A nanobody against the helical face of a response regulatory domain

The site posed a mixed chemical problem. Its two helices displayed leucine, valine, alanine and phenylalanine, with glutamates and arginines around the edges, so a binder had to cover a nonpolar patch while accommodating charges of both signs. The target was a response regulatory domain-containing protein from an unclassified member of the Acidobacteriota. Nothing was measured at the bench: all structures and effects on binding were model predictions.

Target sequence: MKTILVVGRDWKFRALLRAQLLEEGYAALGFETLEEAAAQLVFDRKPAALVFDTTDALPGSFQAQLTALAERLPVLIATAADESLDAGRARLLRRPLRIEDVMAELRALLID

Starting nanobody: EVQLVESGGGLVQAGGSLRLSCVASGIISNSFLMAWYRQPPGNERDWVATIIRTWTVYADSVKGRFTVSRDNAKNTLYLQMNSLEPEDTATYYCWDRDRDIWGQGTLVTVSS

Predicted complex (target, then binder):
């Protein structure tokens, strides 16, 4: 069973995405911040991917952290259409988005 | 083969400072995640802090007082501990998550 970390301050996005992940047979852990999600990495789980929602995050406050995380695990970033962001190895999805769009991109990241 | 050796522990009065070192016998510059843990007398090993490349994350109990750094040229991970409290008394271990290896530990005793 693959575990997905879902990170973001918008609880509704986290709840909707986690519900869909559970329906498709994933484990889904939700966090408000990257610091909380990073703390999870010290427990013996190897998450299959991380989804980061930029809603209500300070611009530029997360880029270095996501770049580091993307070296070792697939990272998908759900961001505003006009967000200036160098994603590095992470994959960007720009709003407007449906949960289905996030799931399709996430499945593509996990095919390896 | 990589081995980790902690040093710098000792007896210190409350409010004092110590700097712990974790020296690797091999190259650690390509380790993704390294961490400090501690085991108080008679208790389980608790997470203290993590470094992911240059990004550091701390347990709430040590945030603001402890700082992790890494010197890749010296193959050394550091833990700077300030404003020490008796509750910080423990054997401190460094951990390389990528290789799943631990050091032998160094004892820190904080007296009131």

Residues are numbered sequentially along each chain, not by an antibody scheme. Each mutant was made from the running best, initially the starting nanobody, and compared with it.

1. W55F replaced a CDR2 tryptophan that lay against target L34, A38, Q65 and L69. After W55F, the predicted affinity for the target was about the same. Phenylalanine kept those contacts and added E35, while binder V57 reached target A39. A smaller aromatic ring apparently covered this patch adequately, but the mutation was not kept.

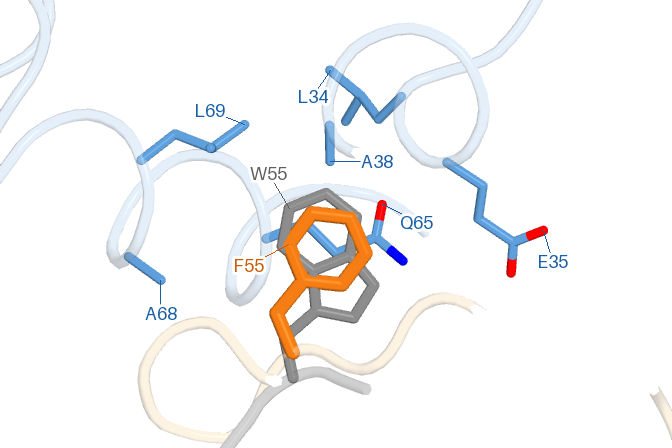
W55F beside target L34, E35, A38, Q65, A68 and L69, with the old side chain gray, the new one orange and target residues blue. These views use one predicted model apiece and draw its polar contacts as dashes; the discussion ignores those that don't recur across predictions.

2. R53N/W55H/R97Y changed that tryptophan and two arginines. R53 formed a salt bridge with target E71, close to the like charge of R72, and R97 in CDR3 hydrogen-bonded to the backbone of target L41 and R45. Predicted affinity after the three mutations: reduced. The model could not place the binder reliably, and no single mutation could be blamed.

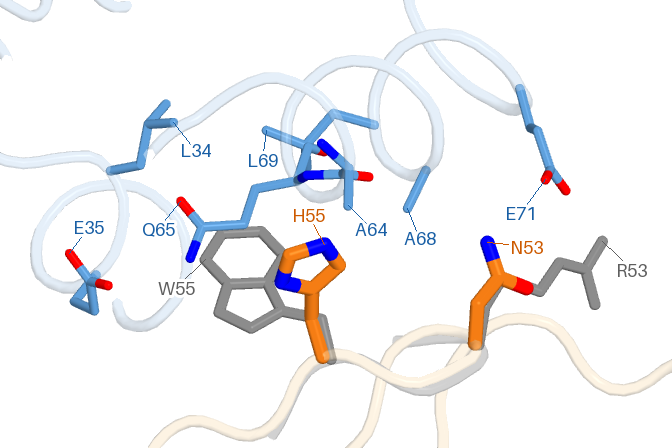
W55H and R53N laid onto the earlier pose, near target L34, Q65, L69 and E71.

3. R53T/D98Q removed the binder's salt bridges from R53 to target E71 and from D98, in CDR3, to target R72. In the model, this mutant looked like a worse binder than the running best. Its docking was uncertain. Neutral side chains could not reproduce the charge pairing, which may have been the cost.

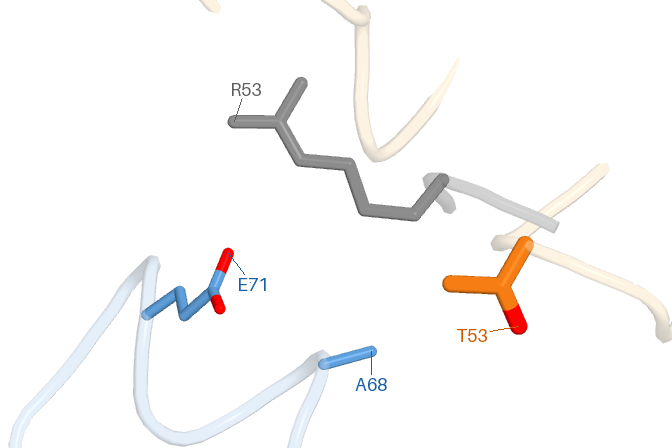
R53T near target A68 and E71.

4. F32L altered the CDR1 ring that rested on target A68, L69, E71 and R72. Think of F32L as a predicted downgrade to binding. No dependable complex emerged. Leucine is hydrophobic too, so the position probably needed the breadth of a flat ring.

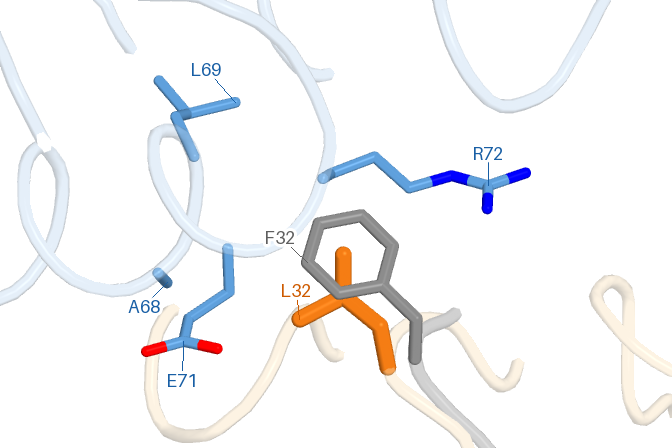
F32L beside target A68, L69, E71 and R72.

5. D98Q, alone this time, took away the carboxylate paired with target R72. Carrying D98Q, the binder was expected to attach less firmly, and its position became uncertain. Glutamine can hydrogen-bond but is uncharged, suggesting that polarity was not enough. This mutation could by itself have accounted for the result of mutant 3.

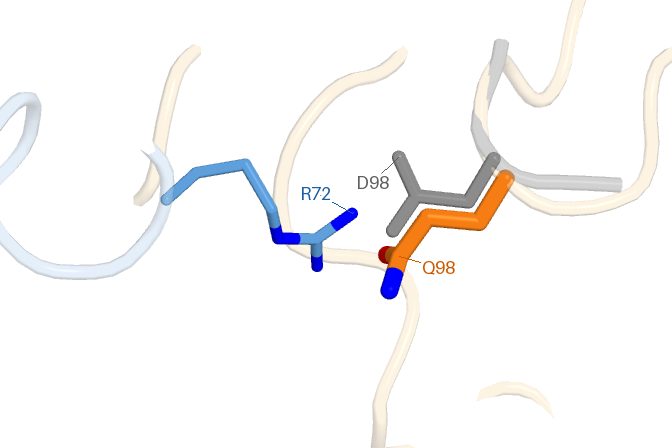
D98Q laid onto the earlier pose, opposite target R72.

6. W55F/R97Y changed the ring over target L34, A38, Q65 and L69, along with the arginine bonded to the backbone of target L41 and R45. After the pair, predicted affinity was lower, with no well-defined docking. Since W55F alone had been neutral, suspicion fell on R97Y or the combination, at least in this background.

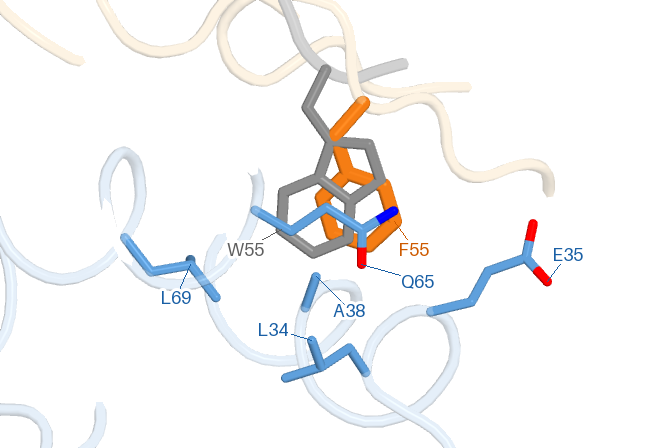
W55F among target L34, E35, A38, Q65 and L69.

7. L33F/R53Y replaced a CDR1 leucine that grazed target L41 and the arginine paired with target E71. Computed affinity after L33F/R53Y: essentially unchanged. F33 settled against L41, Y53 lay on target Q65 and A68, and binder V57 gained target A39 and V42. The added packing may have offset the lost salt bridge, which was evidently dispensable here. Neither mutation was kept.

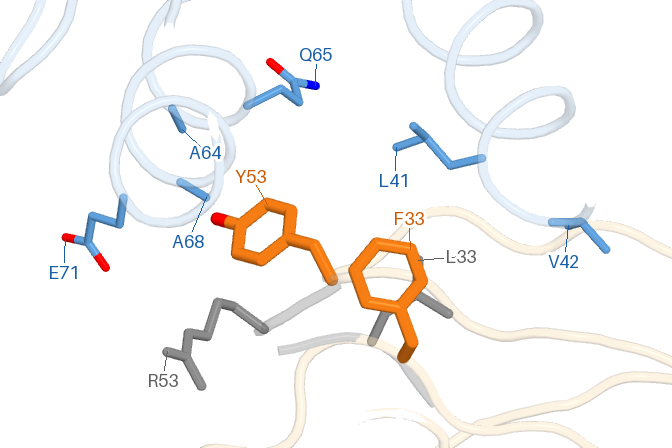
R53Y and L33F near target L41, V42, Q65, A68 and E71.

8. D98M put a flexible, nonpolar side chain in place of the aspartate bridging to target R72. The variant looked like a worse binder than the running best in the prediction, which left its orientation unresolved. As with glutamine, the missing negative charge was the likely cause.

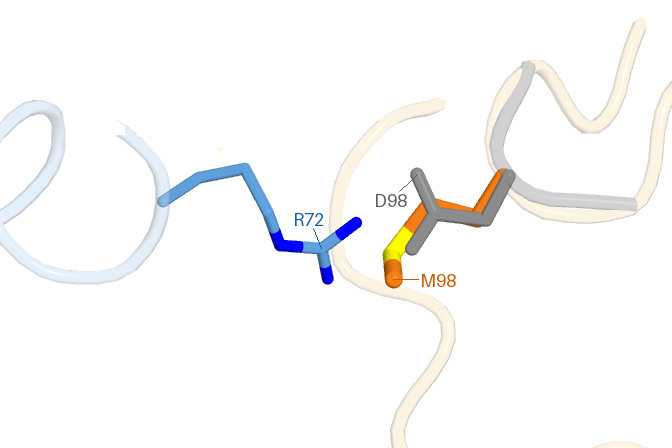
D98M laid onto the earlier pose, opposite target R72.

9. L33F/I52V changed two lightly engaged residues: L33 brushed target L41, and I52 in CDR2 lay at the fringe of target A38, L41, A68 and L69. The pair amounted to a predicted downgrade to binding and gave no trustworthy complex. L33F had been tolerated alongside R53Y, which made I52V the more likely culprit.

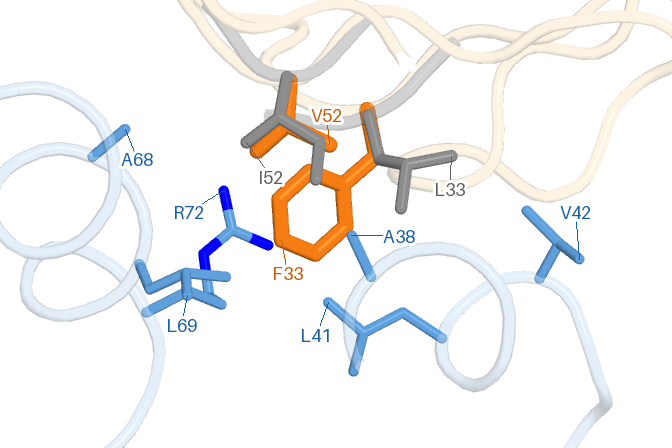
L33F and I52V laid onto the earlier pose, near target A38, L41, V42, A68 and L69.

10. I52V alone trimmed a carbon from the side chain just within reach of target A38, L41, A68 and L69. Carrying it, the binder was predicted to hold on less firmly, and it could not be docked with confidence. Shortening a residue that scarcely reached the target may have left the patch underfilled.

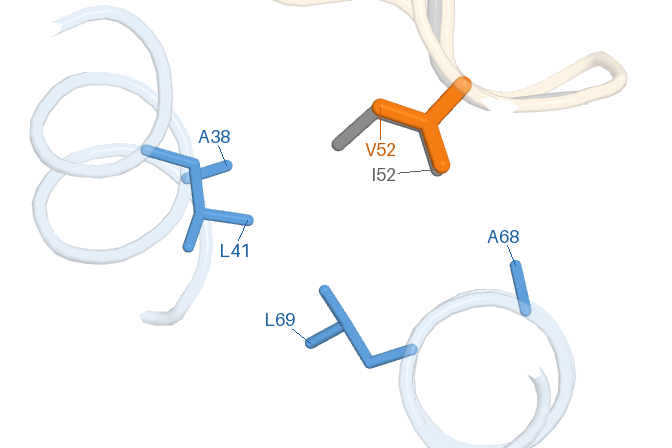
I52V laid onto the earlier pose, facing target A38, L41, A68 and L69.

11. N30Y enlarged a CDR1 residue that had only a glancing contact with target R72. After N30Y, the modelled affinity was lower and the binding mode unclear. So slight a starting contact did not explain the loss.

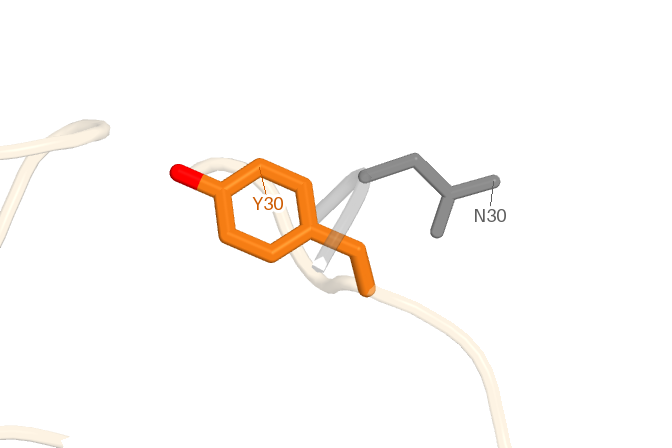
N30Y, with no target residue close enough to be drawn.

12. I52L moved the branch point of the side chain skirting target A38, L41, A68 and L69. Expected affinity after I52L: reduced. Again the model found no secure placement. Leucine and isoleucine are the same size, so shape, as well as reach, seemed to matter here.

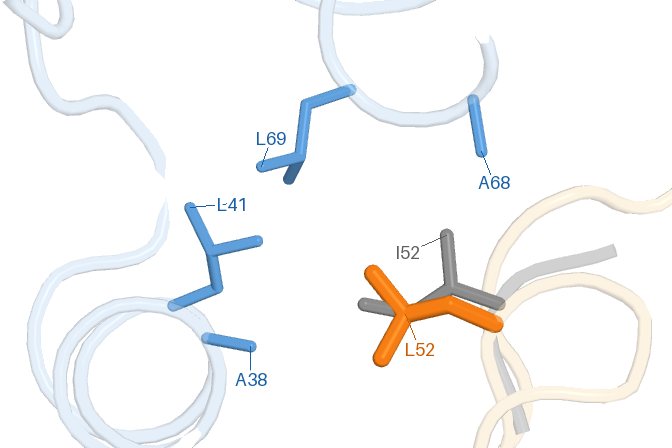
I52L facing target A38, L41, A68 and L69.

13. L33I/V57T/D98A altered the light contact with target L41, the CDR2 valine against target E35, and the salt bridge to target R72. This looked like a worse predicted binder than the running best, with no reliable orientation. Losing the charge of D98 fitted the earlier results, though the other mutations could have contributed.

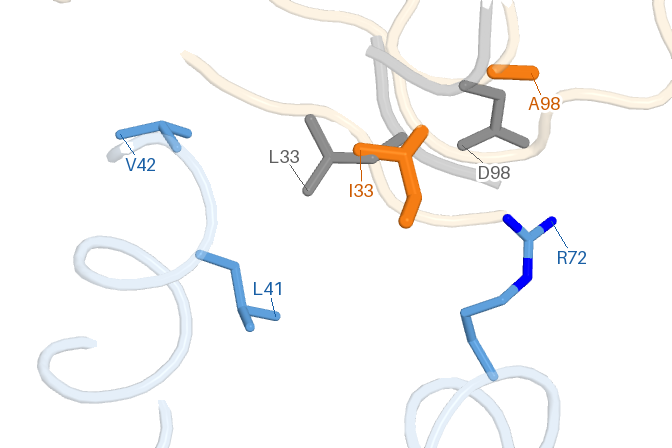
L33I and D98A laid onto the earlier pose, near target L41, V42 and R72.

14. T50V exchanged a hydroxyl for a methyl group on the CDR2 residue that sat against target V42. Think of T50V as a computed upgrade to binding; it became the running best. V50 actually touched V42 only lightly, so closer packing was not the explanation. Removing a polar group from nonpolar surroundings may have lowered the cost of burial.

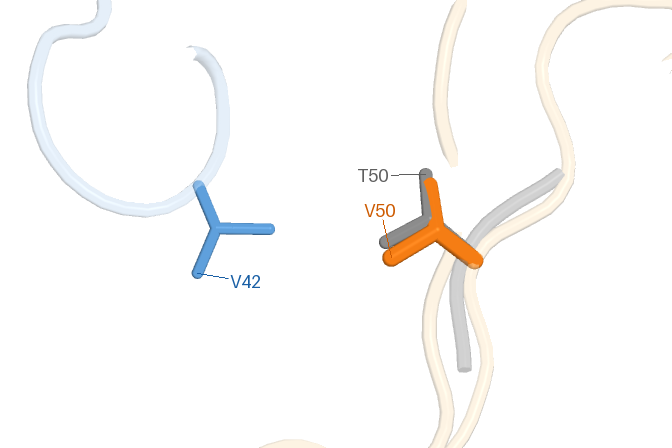
T50V beside target V42.

15. V57K/R97Y, added to T50V, replaced the valine against target E35 and the arginine that lay along target R45 and bonded to the backbone of L41 and R45. Carrying both, the binder was predicted to attach far more firmly, and this became the running best. The pose shifted. K57 formed a salt bridge with target E36, while Y97 nestled against target L41, R45 and R72 and hydrogen-bonded to the R45 backbone. Binder F32 and I52 gained target A38, F32 and R53 left target E71, and framework W47 traded target A39 for F43. Adding a positive charge near glutamates and removing one near arginines made chemical sense, but neither mutation was tested alone. R97Y had appeared in losing mutants 2 and 6, so its value probably depended on context.

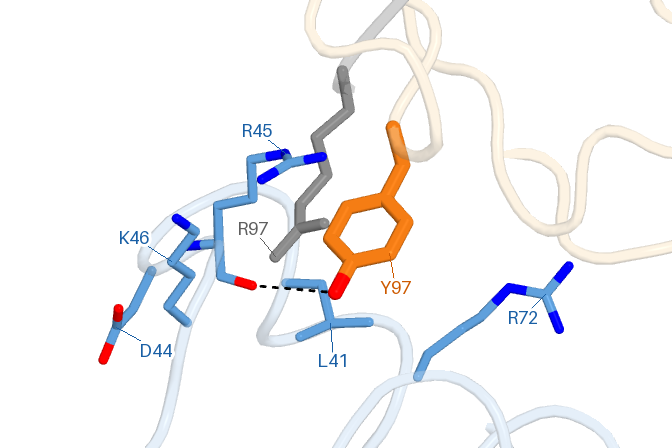
R97Y among target L41, D44, R45, K46 and R72.

16. I52W/W55F/R99K was built on the shifted pose, where I52 contacted target A38 and A39, W55 now lay over target E35, E36 and A39, and R99 in CDR3 grazed target R45. After these mutations, predicted affinity was higher, and all three were carried forward. W52 spanned both helices, touching target E35, A38, Q65, A68 and L69, while F55 and K99 kept their predecessors' contacts. Binder F32 also gained target L41, and L33 gained A38. The indole plausibly filled space that the smaller side chains could not, although its contribution was not isolated.

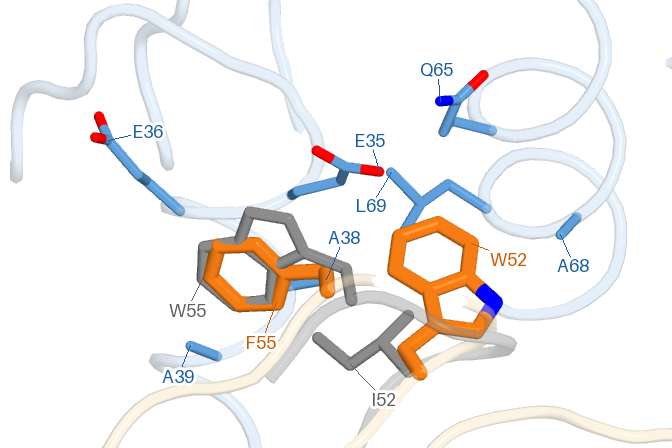
I52W and W55F against target E35, E36, A38, A39, Q65, A68 and L69.

17. F55I replaced the ring covering target E35, E36 and A39 with a branched aliphatic side chain. Modelled affinity after F55I: reduced. I55 retained only E35, and a new contact between binder K57 and target A39 did not make up the difference. A flat ring probably spread over this helix surface better.

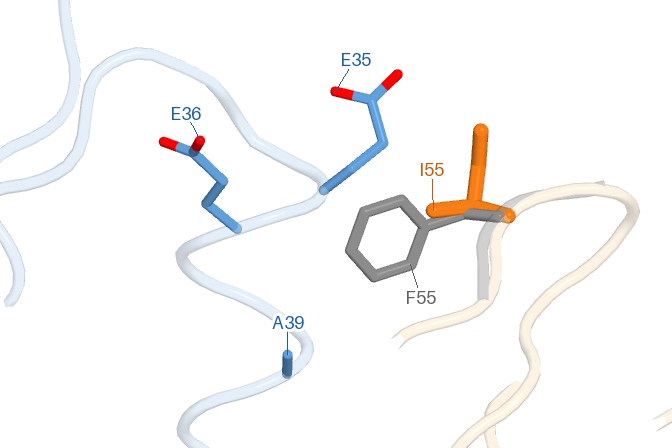
F55I beside target E35, E36 and A39.

18. F55A/D100E cut the same ring over target E35, E36 and A39 back to a methyl group and lengthened the CDR3 aspartate that lay against target R45 in a salt bridge. In the model, this looked like a far worse binder than the running best, and it had no convincing pose. Losing the ring fitted the F55I result, but the longer acid may also have disturbed the pairing with R45.

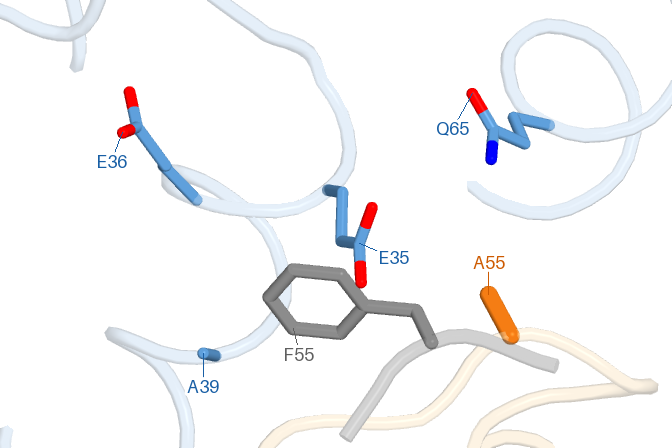
F55A near target E35, E36, A39 and Q65.

19. D98Y replaced the aspartate that paired with target R72 and made a backbone hydrogen bond to target R45. Think of D98Y as a large predicted downgrade to binding. The binder shifted, leaving Y98 against target E71. Y97 gained target L69, but F32 lost target L41, L69 and R72. As with every other replacement of D98, the charge was gone, suggesting that this salt bridge helped hold the surrounding interface in register.

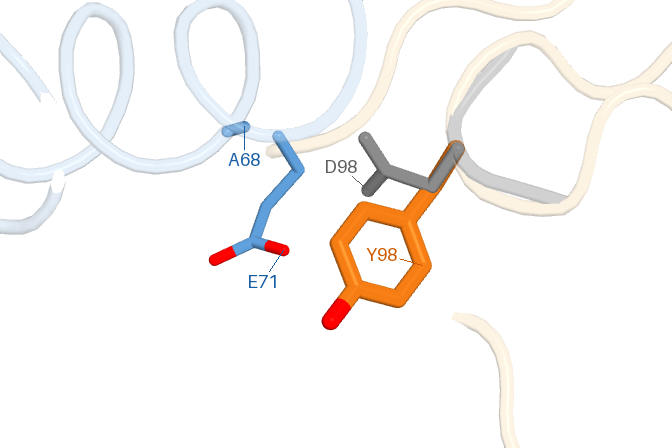
D98Y near target A68 and E71, with the old binder laid onto the new pose.

The best design overall was mutant 16, which carried T50V/I52W/W55F/V57K/R97Y/R99K. It was predicted to bind far better than the starting nanobody, with a confidently modelled interface.

Final nanobody: EVQLVESGGGLVQAGGSLRLSCVASGIISNSFLMAWYRQPPGNERDWVAVIWRTFTKYADSVKGRFTVSRDNAKNTLYLQMNSLEPEDTATYYCWDYDKDIWGQGTLVTVSS

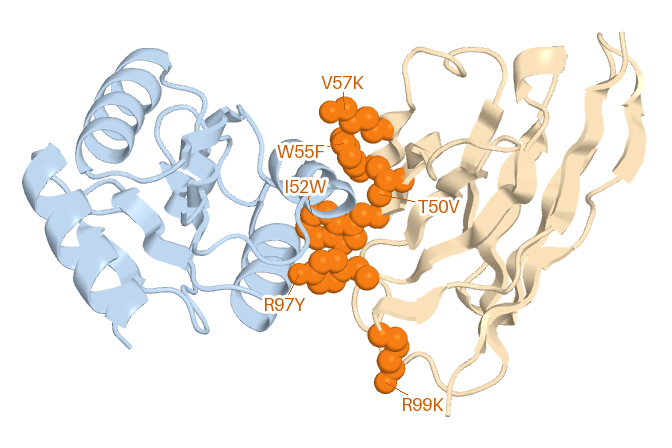
The final complex, with the target pale blue, the binder pale orange and the side chains that differ from the start shown as orange spheres.

For this target, the predictions favored broad aromatic cover over the helices, with acids facing the arginines. Binder F32 and W52 covered the patch around target A38, L41, A68 and L69, and F55 lay over E35, E36 and A39. Target V42 was surrounded by binder W47, V50 and W95, with Y37 bonded to its backbone; at position 50, valine was preferred to threonine. Binder Y97 fitted against target L41, R45 and R72, while D98 paired with R72 and D100 with R45. The support for W52, K57 and Y97 came only from combined mutations, and the K57 salt bridge to target E36 was not among the final design's main contacts.

Above all, the predictions argued against giving up the negative charge at binder position 98. They also disfavored aliphatic replacements for the rings at 32 and 55 and, in the starting pose, valine or leucine at 52 and tyrosine at 30.